Binding a Clostridium ToxN/AbiQ toxin

The target is a type III toxin-antitoxin system toxin of the ToxN/AbiQ family, from Clostridium.

Target sequence: MRIKEGKFSVYEIDPMYLEYLSKYDKNVRKKSNRKYYGILITKEKTDYCIPFTSKVKKRNPKLTINIKNKKEVIAQLTINNMIPVIDDVVHKVNIKNDKSKYYLYRELYFLRKYDVIQEILNKAEKVLNVLNDKNNIDFDFFKVVCCNFKLLEMKSNEWKNINNKNL

Starting minibinder sequence: VRLADLTQEQIDAASDEQLARLAAEARAEMIAAGGEPPKRRPDEIDEDDEDDPNDPWNLVPEGQEWTPETKAAVLRELLRRRQ

All structures and binding effects described here are computed, and only experiments could confirm them.

Design 1. The binder's Ala4 to Leu, Arg27 to Glu and Ile45 to Glu together are predicted to weaken binding. Leu4, in the first helix, reaches the target's Tyr105, and the loop residue Glu45 meets target Lys31. In the second helix, however, Glu27 only grazes target Tyr102, against which the arginine rested, and binder Met30 loses target Tyr103. Poorer coverage of these rings may outweigh the new contacts. The starting design remains the incumbent.

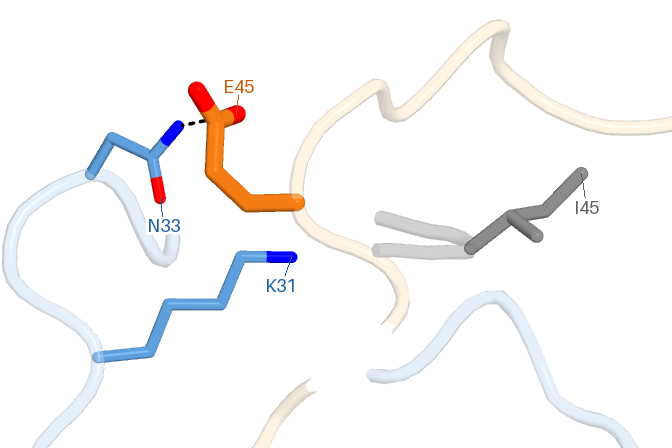
Ile45 to Glu near target Lys31 and Asn33, with the old binder laid onto the new pose, the old side chain gray, the new one orange and target residues blue. The close-ups each come from a single predicted structure, whose polar contacts are dashed; only those that persist from model to model count as bonds in the text.

Design 2. With the binder mutations Ala23 to Lys, Ile45 to Ala and Asn58 to Asp, predicted binding is essentially unchanged. Lys23 extends from the second helix across the target's Tyr102, Tyr105 and Arg106, which alanine hardly reached. Asp58 turns a loop hydrogen bond with target Lys57 into a salt bridge, and Ala45 touches target Asn33. Neighboring loop carboxylates lose or exchange partners, perhaps offsetting these gains. The incumbent stays.

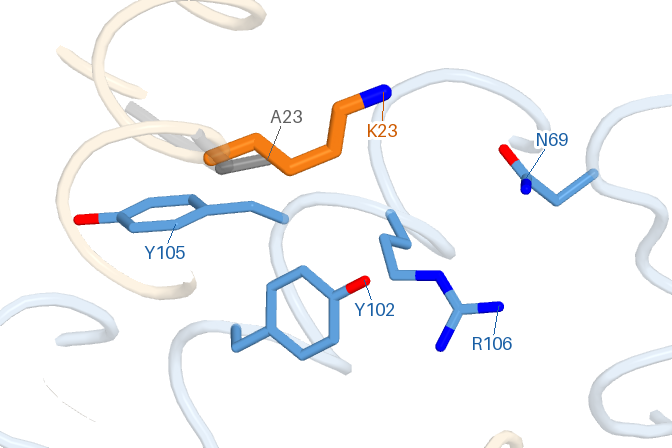
Ala23 to Lys, with target Asn69, Tyr102, Tyr105 and Arg106.

Design 3. Changing the binder's Ile45 to Ala and Arg82 to Gln is predicted to be tolerated, without benefit. Gln82 removes a positive charge from the third helix near target Lys26, and Ala45 settles against target Lys31. Relieving a like-charge approach should help in principle, but this one may be too weak to matter. Neither mutation is kept.

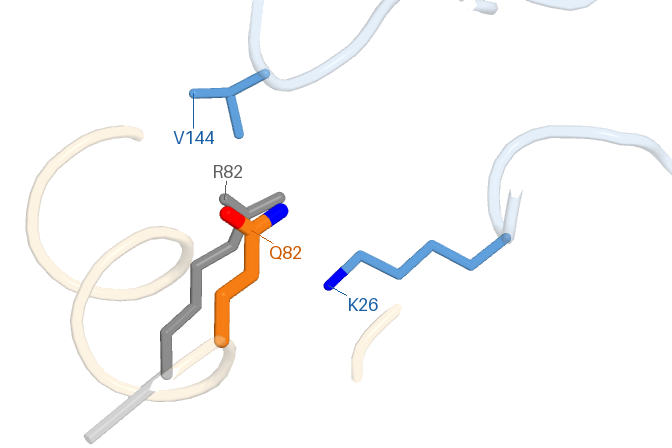
Arg82 to Gln, with target Lys26 and Val144.

Design 4. Predicted binding is stronger when the binder takes Val1 to Gln, Thr7 to Asp and Ile45 to Ala. The contacts explain little: Gln1 has no persistent partner, while Asp7 and Ala45 merely brush the target's Lys96 and Lys31, respectively. Binder Asp43 gains a salt bridge to target Lys55, but it also did so in design 3 without benefit. Extra negative charge near a lysine is a possible contributor. This design becomes the incumbent.

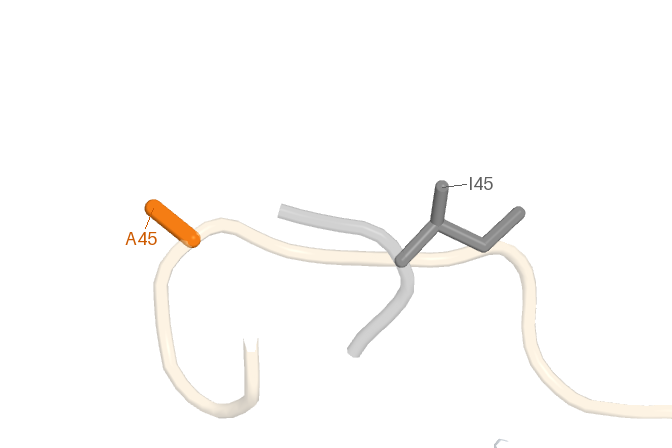
Ile45 to Ala, with the old binder laid onto the new pose and no target residue close enough to be drawn.

Design 5. The binder mutations Leu19 to Met, Arg40 to Ile, Asp46 to His and Trp66 to Tyr leave predicted binding about level. In the second helix, Met19 preserves leucine's contacts with the target's Tyr105, Leu108, Tyr109 and Arg112, as suits another flexible hydrophobic side chain. The loop residues Ile40 and His46 both switch to target Lys55. Tyr66 still lies along target Arg59, Asn60 and Pro61, but the smaller ring no longer reaches Phe141. The incumbent is retained.

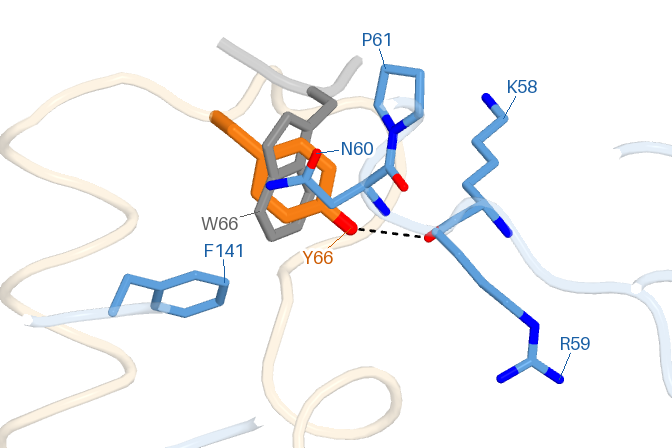
Trp66 to Tyr, with target Lys58, Arg59, Asn60, Pro61 and Phe141.

Design 6. Mutating the binder's Asp16 to Trp and Leu79 to Gly is predicted to destabilize the complex. Asp16, at the start of the second helix, forms salt bridges with the target's Arg112 and Lys113. Tryptophan touches both but cannot balance their charge, and binder Ser15 loses its backbone hydrogen bond to that arginine. Gly79 gives up only a marginal contact with target Val144, although glycine may also loosen the third helix. Both mutations are discarded.

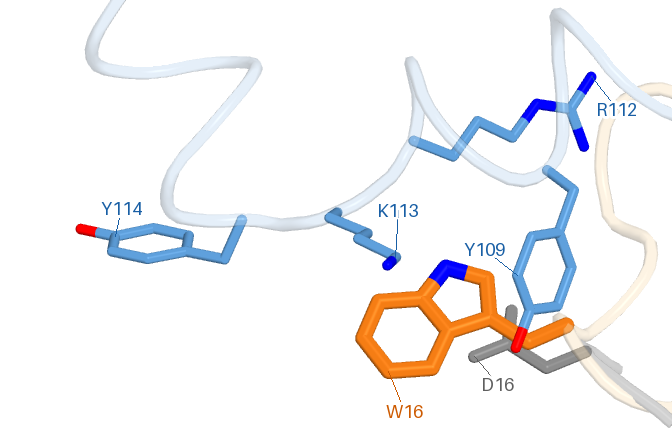
Asp16 to Trp, with target Tyr109, Arg112, Lys113 and Tyr114.

Design 7. Predicted binding is much weaker with the binder's Asp16 to Glu, Leu19 to Gln and Val60 to Phe. Glu16 keeps the charge and hydrogen-bonds to target Tyr109, yet loses the salt bridges to Arg112 and Lys113, which suggests that side-chain length matters. Polar Gln19 retains only target Tyr109 from the largely hydrophobic patch that leucine covered. Phe60 adds a loop contact with target Lys58. The losses at neighboring sites 16 and 19 are the likely cause, though their shares cannot be separated. The incumbent stands.

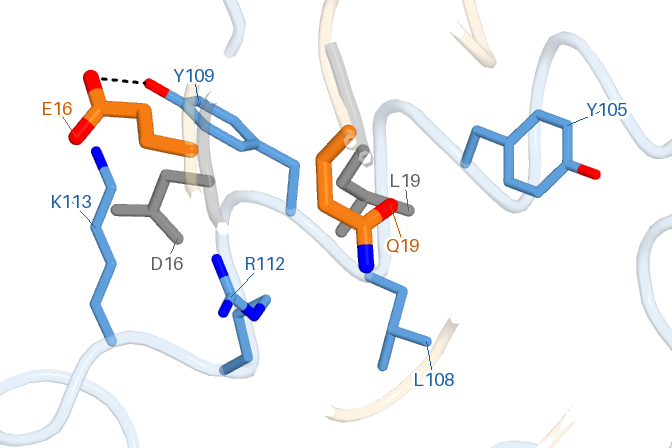
Leu19 to Gln and Asp16 to Glu, with target Tyr105, Leu108, Tyr109, Arg112 and Lys113.

Design 8. The binder pair Asn58 to Asp and Lys71 to Ala is predicted to strengthen binding. Asp58 again forms a salt bridge with target Lys57. Ala71, in the third helix, surrenders a salt bridge to target Asp138 and a hydrogen bond to the Ile137 backbone, but stays against Phe141. Meanwhile, binder Pro68 gains contact with target Ile137, and binder Trp57 with target Val145. A small side chain may let this region settle onto the hydrophobic surface. Both mutations pass into the new incumbent.

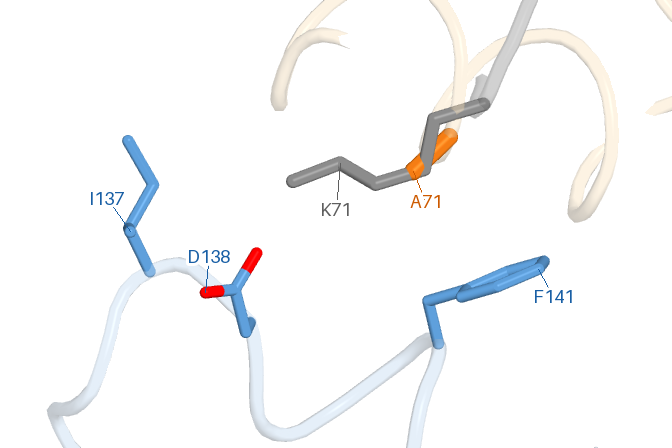
Lys71 to Ala, with target Ile137, Asp138 and Phe141.

Design 9. Changing the binder's Gln8 to Glu and Pro37 to Asn is predicted to be damaging. Gln8 lies along the target from Lys92 to Ile95 and hydrogen-bonds to the Ile95 backbone, whereas Glu8 touches only Lys92. An amide can donate a hydrogen bond and a carboxylate cannot, which may explain the retreat. In the loop, Asn37 largely loses the contact that the proline ring made with target Tyr102. The incumbent is unchanged.

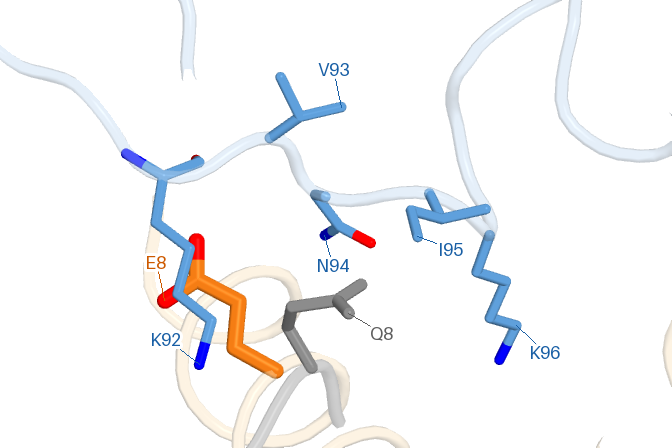
Gln8 to Glu, with target Lys92, Val93, Asn94, Ile95 and Lys96.

Design 10. With the binder's Ile11 to Trp and Pro38 to Tyr, predicted binding is weaker. Trp11 reaches beyond target Tyr105 to Ile95 and Leu108, but binder Leu6, Asp12 and Ser15 lose hydrogen bonds to the target. The bulky ring may displace the first helix. Tyr38 keeps the backbone hydrogen bond to target Tyr103, while giving up proline's restraint on the loop. Neither is carried forward.

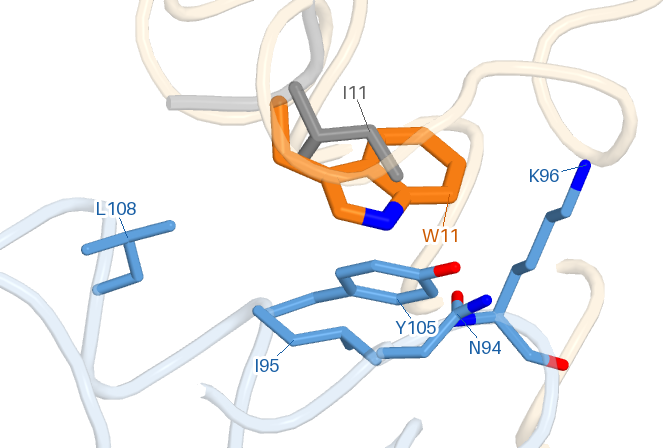
Ile11 to Trp, with target Asn94, Ile95, Lys96, Tyr105 and Leu108.

Design 11. The binder loop mutations Asp48 to Glu and Asp58 to Ser are predicted to be neutral. The longer Glu48 rests against the target's Arg29 and Lys31 and gains a salt bridge to Arg34, while Ser58 abandons the bridge to target Lys57. Either one ion pair compensates for the other, or neither contributes much. The incumbent holds.

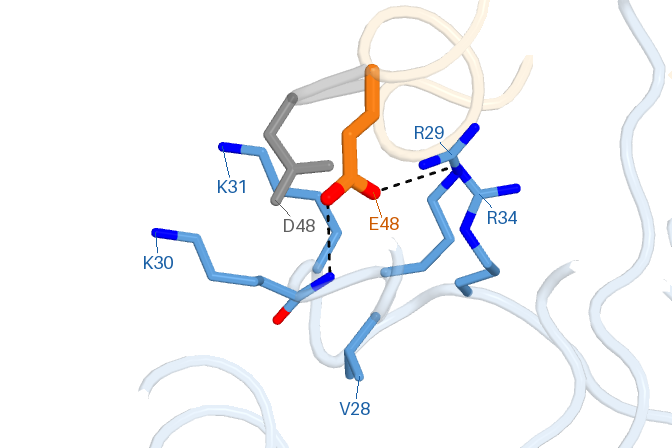
Asp48 to Glu, with target Val28, Arg29, Lys30, Lys31 and Arg34.

Design 12. Predicted binding hardly moves with the binder's Ile11 to Val, Asp12 to Ser and Ala23 to Lys. Val11 contacts the target's Ile95, Tyr105 and Leu108, so reaching this patch does not require tryptophan's bulk. Ser12 drops aspartate's polar bonds to target Ser9, Lys92 and Arg112, and Lys23 meets target Tyr102 and Arg106. The first helix appears to trade contacts, with binder Gln1 and Ala4 now reaching target Lys92. The incumbent stays.

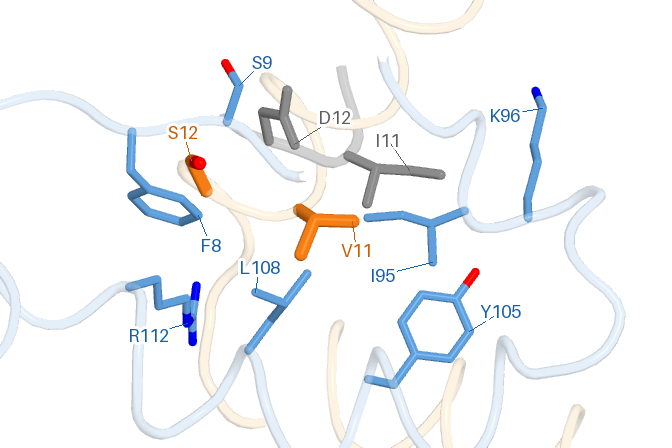
Ile11 to Val and Asp12 to Ser, with target residues including Phe8, Ser9, Ile95, Tyr105, Leu108 and Arg112.

Design 13. Together, the binder's Leu19 to Pro, Glu44 to Asp, Asp49 to Gly and Glu50 to Asp are predicted to weaken binding. Pro19 keeps its hydrophobic partners but loses target Arg112, and proline, lacking a backbone NH, may strain the helix. Gly49 forfeits salt bridges to the target's Arg29 and Arg34. Asp50 shifts its own bridge from target Lys55 to Arg34, and Asp44 finds no lasting partner. Helix strain and lost charge are both plausible causes. The set is dropped.

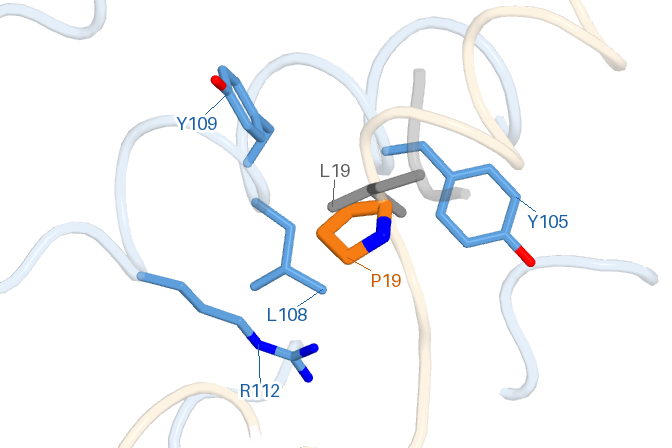
Leu19 to Pro, with target Tyr105, Leu108, Tyr109 and Arg112.

Design 14. The binder mutations Ser15 to Pro and Leu78 to Gly are predicted to destabilize the complex. Pro15, just before the second helix, preserves the backbone hydrogen bond to target Arg112, and Gly78 loses only a glancing contact with target Val144. Such small contact changes hardly account for the result, and the cost may lie in the binder's own fold. The incumbent is kept.

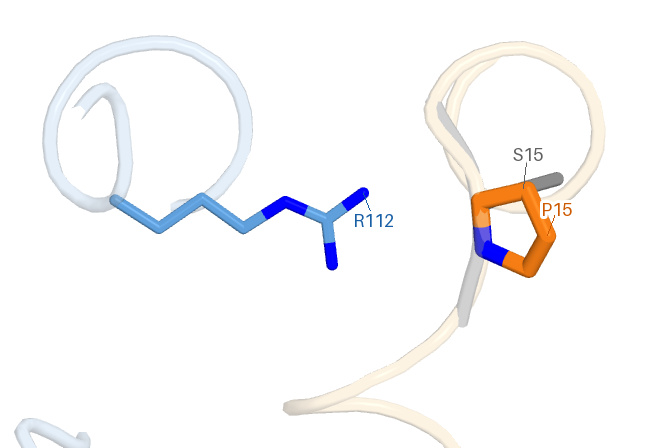
Ser15 to Pro, with target Arg112.

Design 15. Changing the binder's Glu29 to Gln and Glu50 to Gln has little effect on predicted binding. Gln29, in the second helix, replaces a salt bridge to target Lys101 with a hydrogen bond. Gln50 loses its bridge to target Lys55 and scarcely reaches that residue. Both charges appear dispensable, perhaps because water competes for such ion pairs. The incumbent remains.

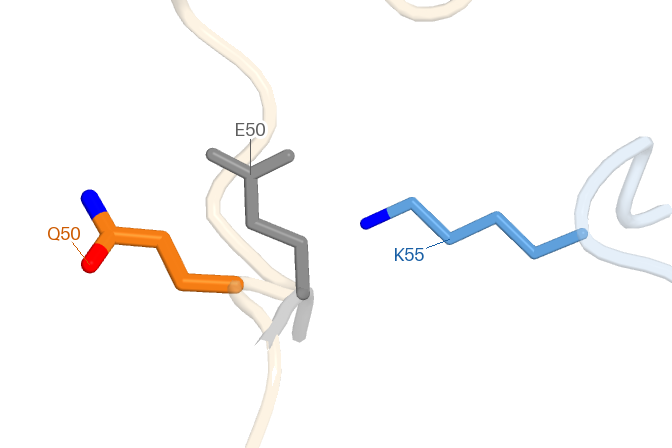
Glu50 to Gln, with target Lys55.

Design 16. The binder's Glu44 to Asp and Glu65 to Asp are predicted to be tolerated, with no net gain. Asp44 exchanges a faint contact with target Lys31 for a salt bridge to Lys99, and Asp65 maintains the bridge to target Lys58. These loop sites seem to accept either length of acid. Neither mutation is adopted.

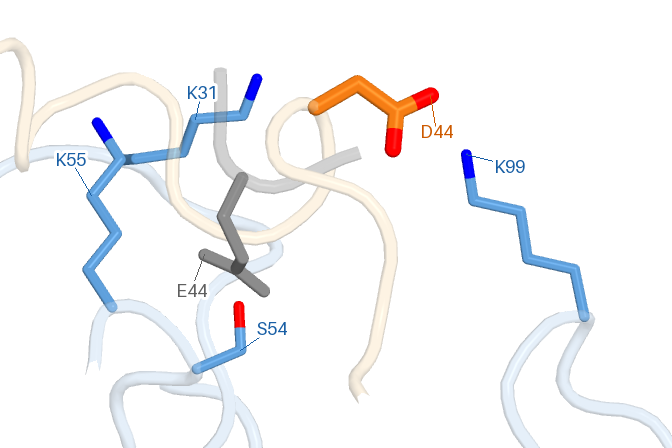
Glu44 to Asp, with target Lys31, Ser54, Lys55 and Lys99.

Design 17. Combining the binder's Asp12 to Ser, Ala23 to Lys, Val60 to Leu and Gln64 to Glu is predicted to be advantageous. Ser12 exchanges polar bonds for a contact with target Phe8, and Lys23 spans target Tyr102, Tyr105 and Arg106. Leu60 reaches target Lys58, which valine did not, while Glu64 keeps a backbone hydrogen bond to that lysine and adds a complementary charge. Ser12 and Lys23 brought no gain in design 12, so the loop mutations or the retention of Ile11 may make the difference. This design becomes the incumbent.

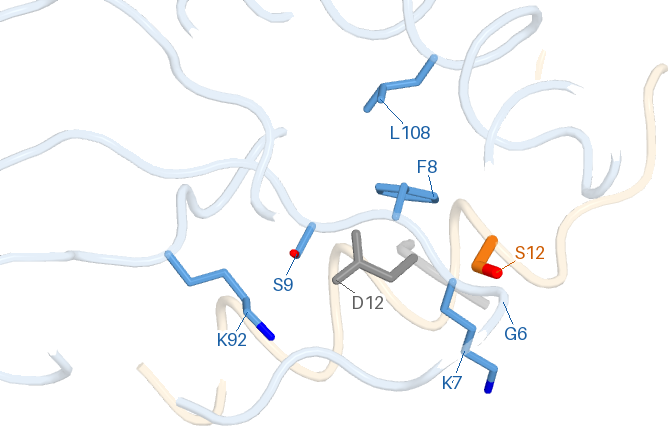
Asp12 to Ser, with target Gly6, Lys7, Phe8, Ser9, Lys92 and Leu108.

Design 18. The binder mutations Val74 to Trp and Arg82 to Glu are predicted to weaken binding greatly. Trp74, in the third helix, extends from target Phe141 to Val144 and Val145, but binder Trp57 loses that last contact, and binder Asp58 and Leu60 lie less closely against the target's Lys57 and Lys58. Glu82 finds no partner despite reversing the charge near target Lys26. The large ring probably crowds the adjacent loop, though a cost from Glu82 cannot be excluded. Both are rejected.

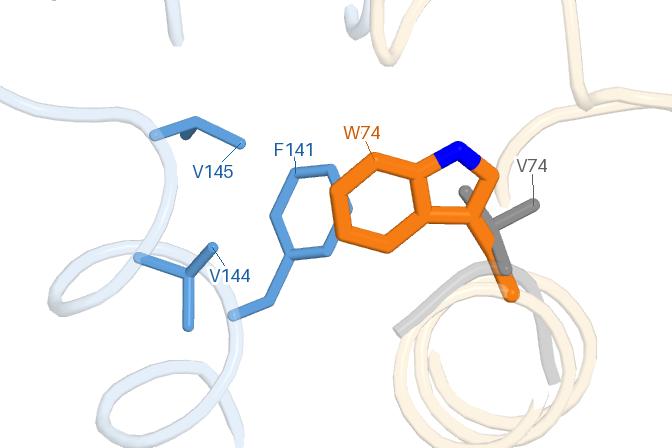
Val74 to Trp, with target Phe141, Val144 and Val145.

Design 17 is the best overall, carrying the mutations of designs 4, 8 and 17. Its predicted binding is much stronger than that of the starting design, and its interface is modelled with confidence.

Final sequence: QRLADLDQEQISAASDEQLARLKAEARAEMIAAGGEPPKRRPDEADEDDEDDPNDPWDLLPEGEEWTPETAAAVLRELLRRRQ

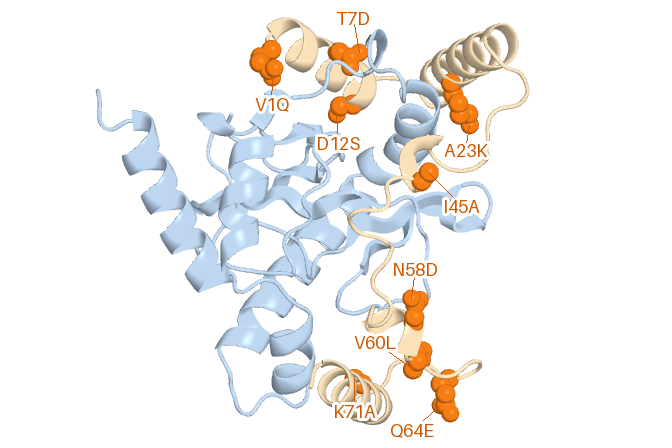
The final complex, with the target pale blue, the binder pale orange and side chains that differ from the start as orange spheres.

The predictions favor a binder that covers the target's tyrosine-rich helix, from Tyr102 to Tyr109, with well-fitted side chains. On the binder, this means a medium-sized aliphatic residue at 11, leucine or methionine at 19, and Lys23, Arg27, Met30 and Pro37 around the target's Tyr102. Binder position 16 appears to need the short aspartate for target Arg112 and Lys113, and position 8 a glutamine that can hydrogen-bond to the target backbone.

At the target's Phe141 patch, the predictions favor small side chains at binder positions 71 and 74, leaving room for Trp57 and an aromatic residue at 66. The binder's long loop suits acidic residues facing the target's lysines and arginines, although several individual salt bridges appear expendable. Because mutations came in groups, these preferences are inferences. On that basis, the changes to avoid are tryptophan at 11, 16 or 74, glutamine or proline at 19, glycine in the third helix, and removal of the loop prolines at 37 and 38.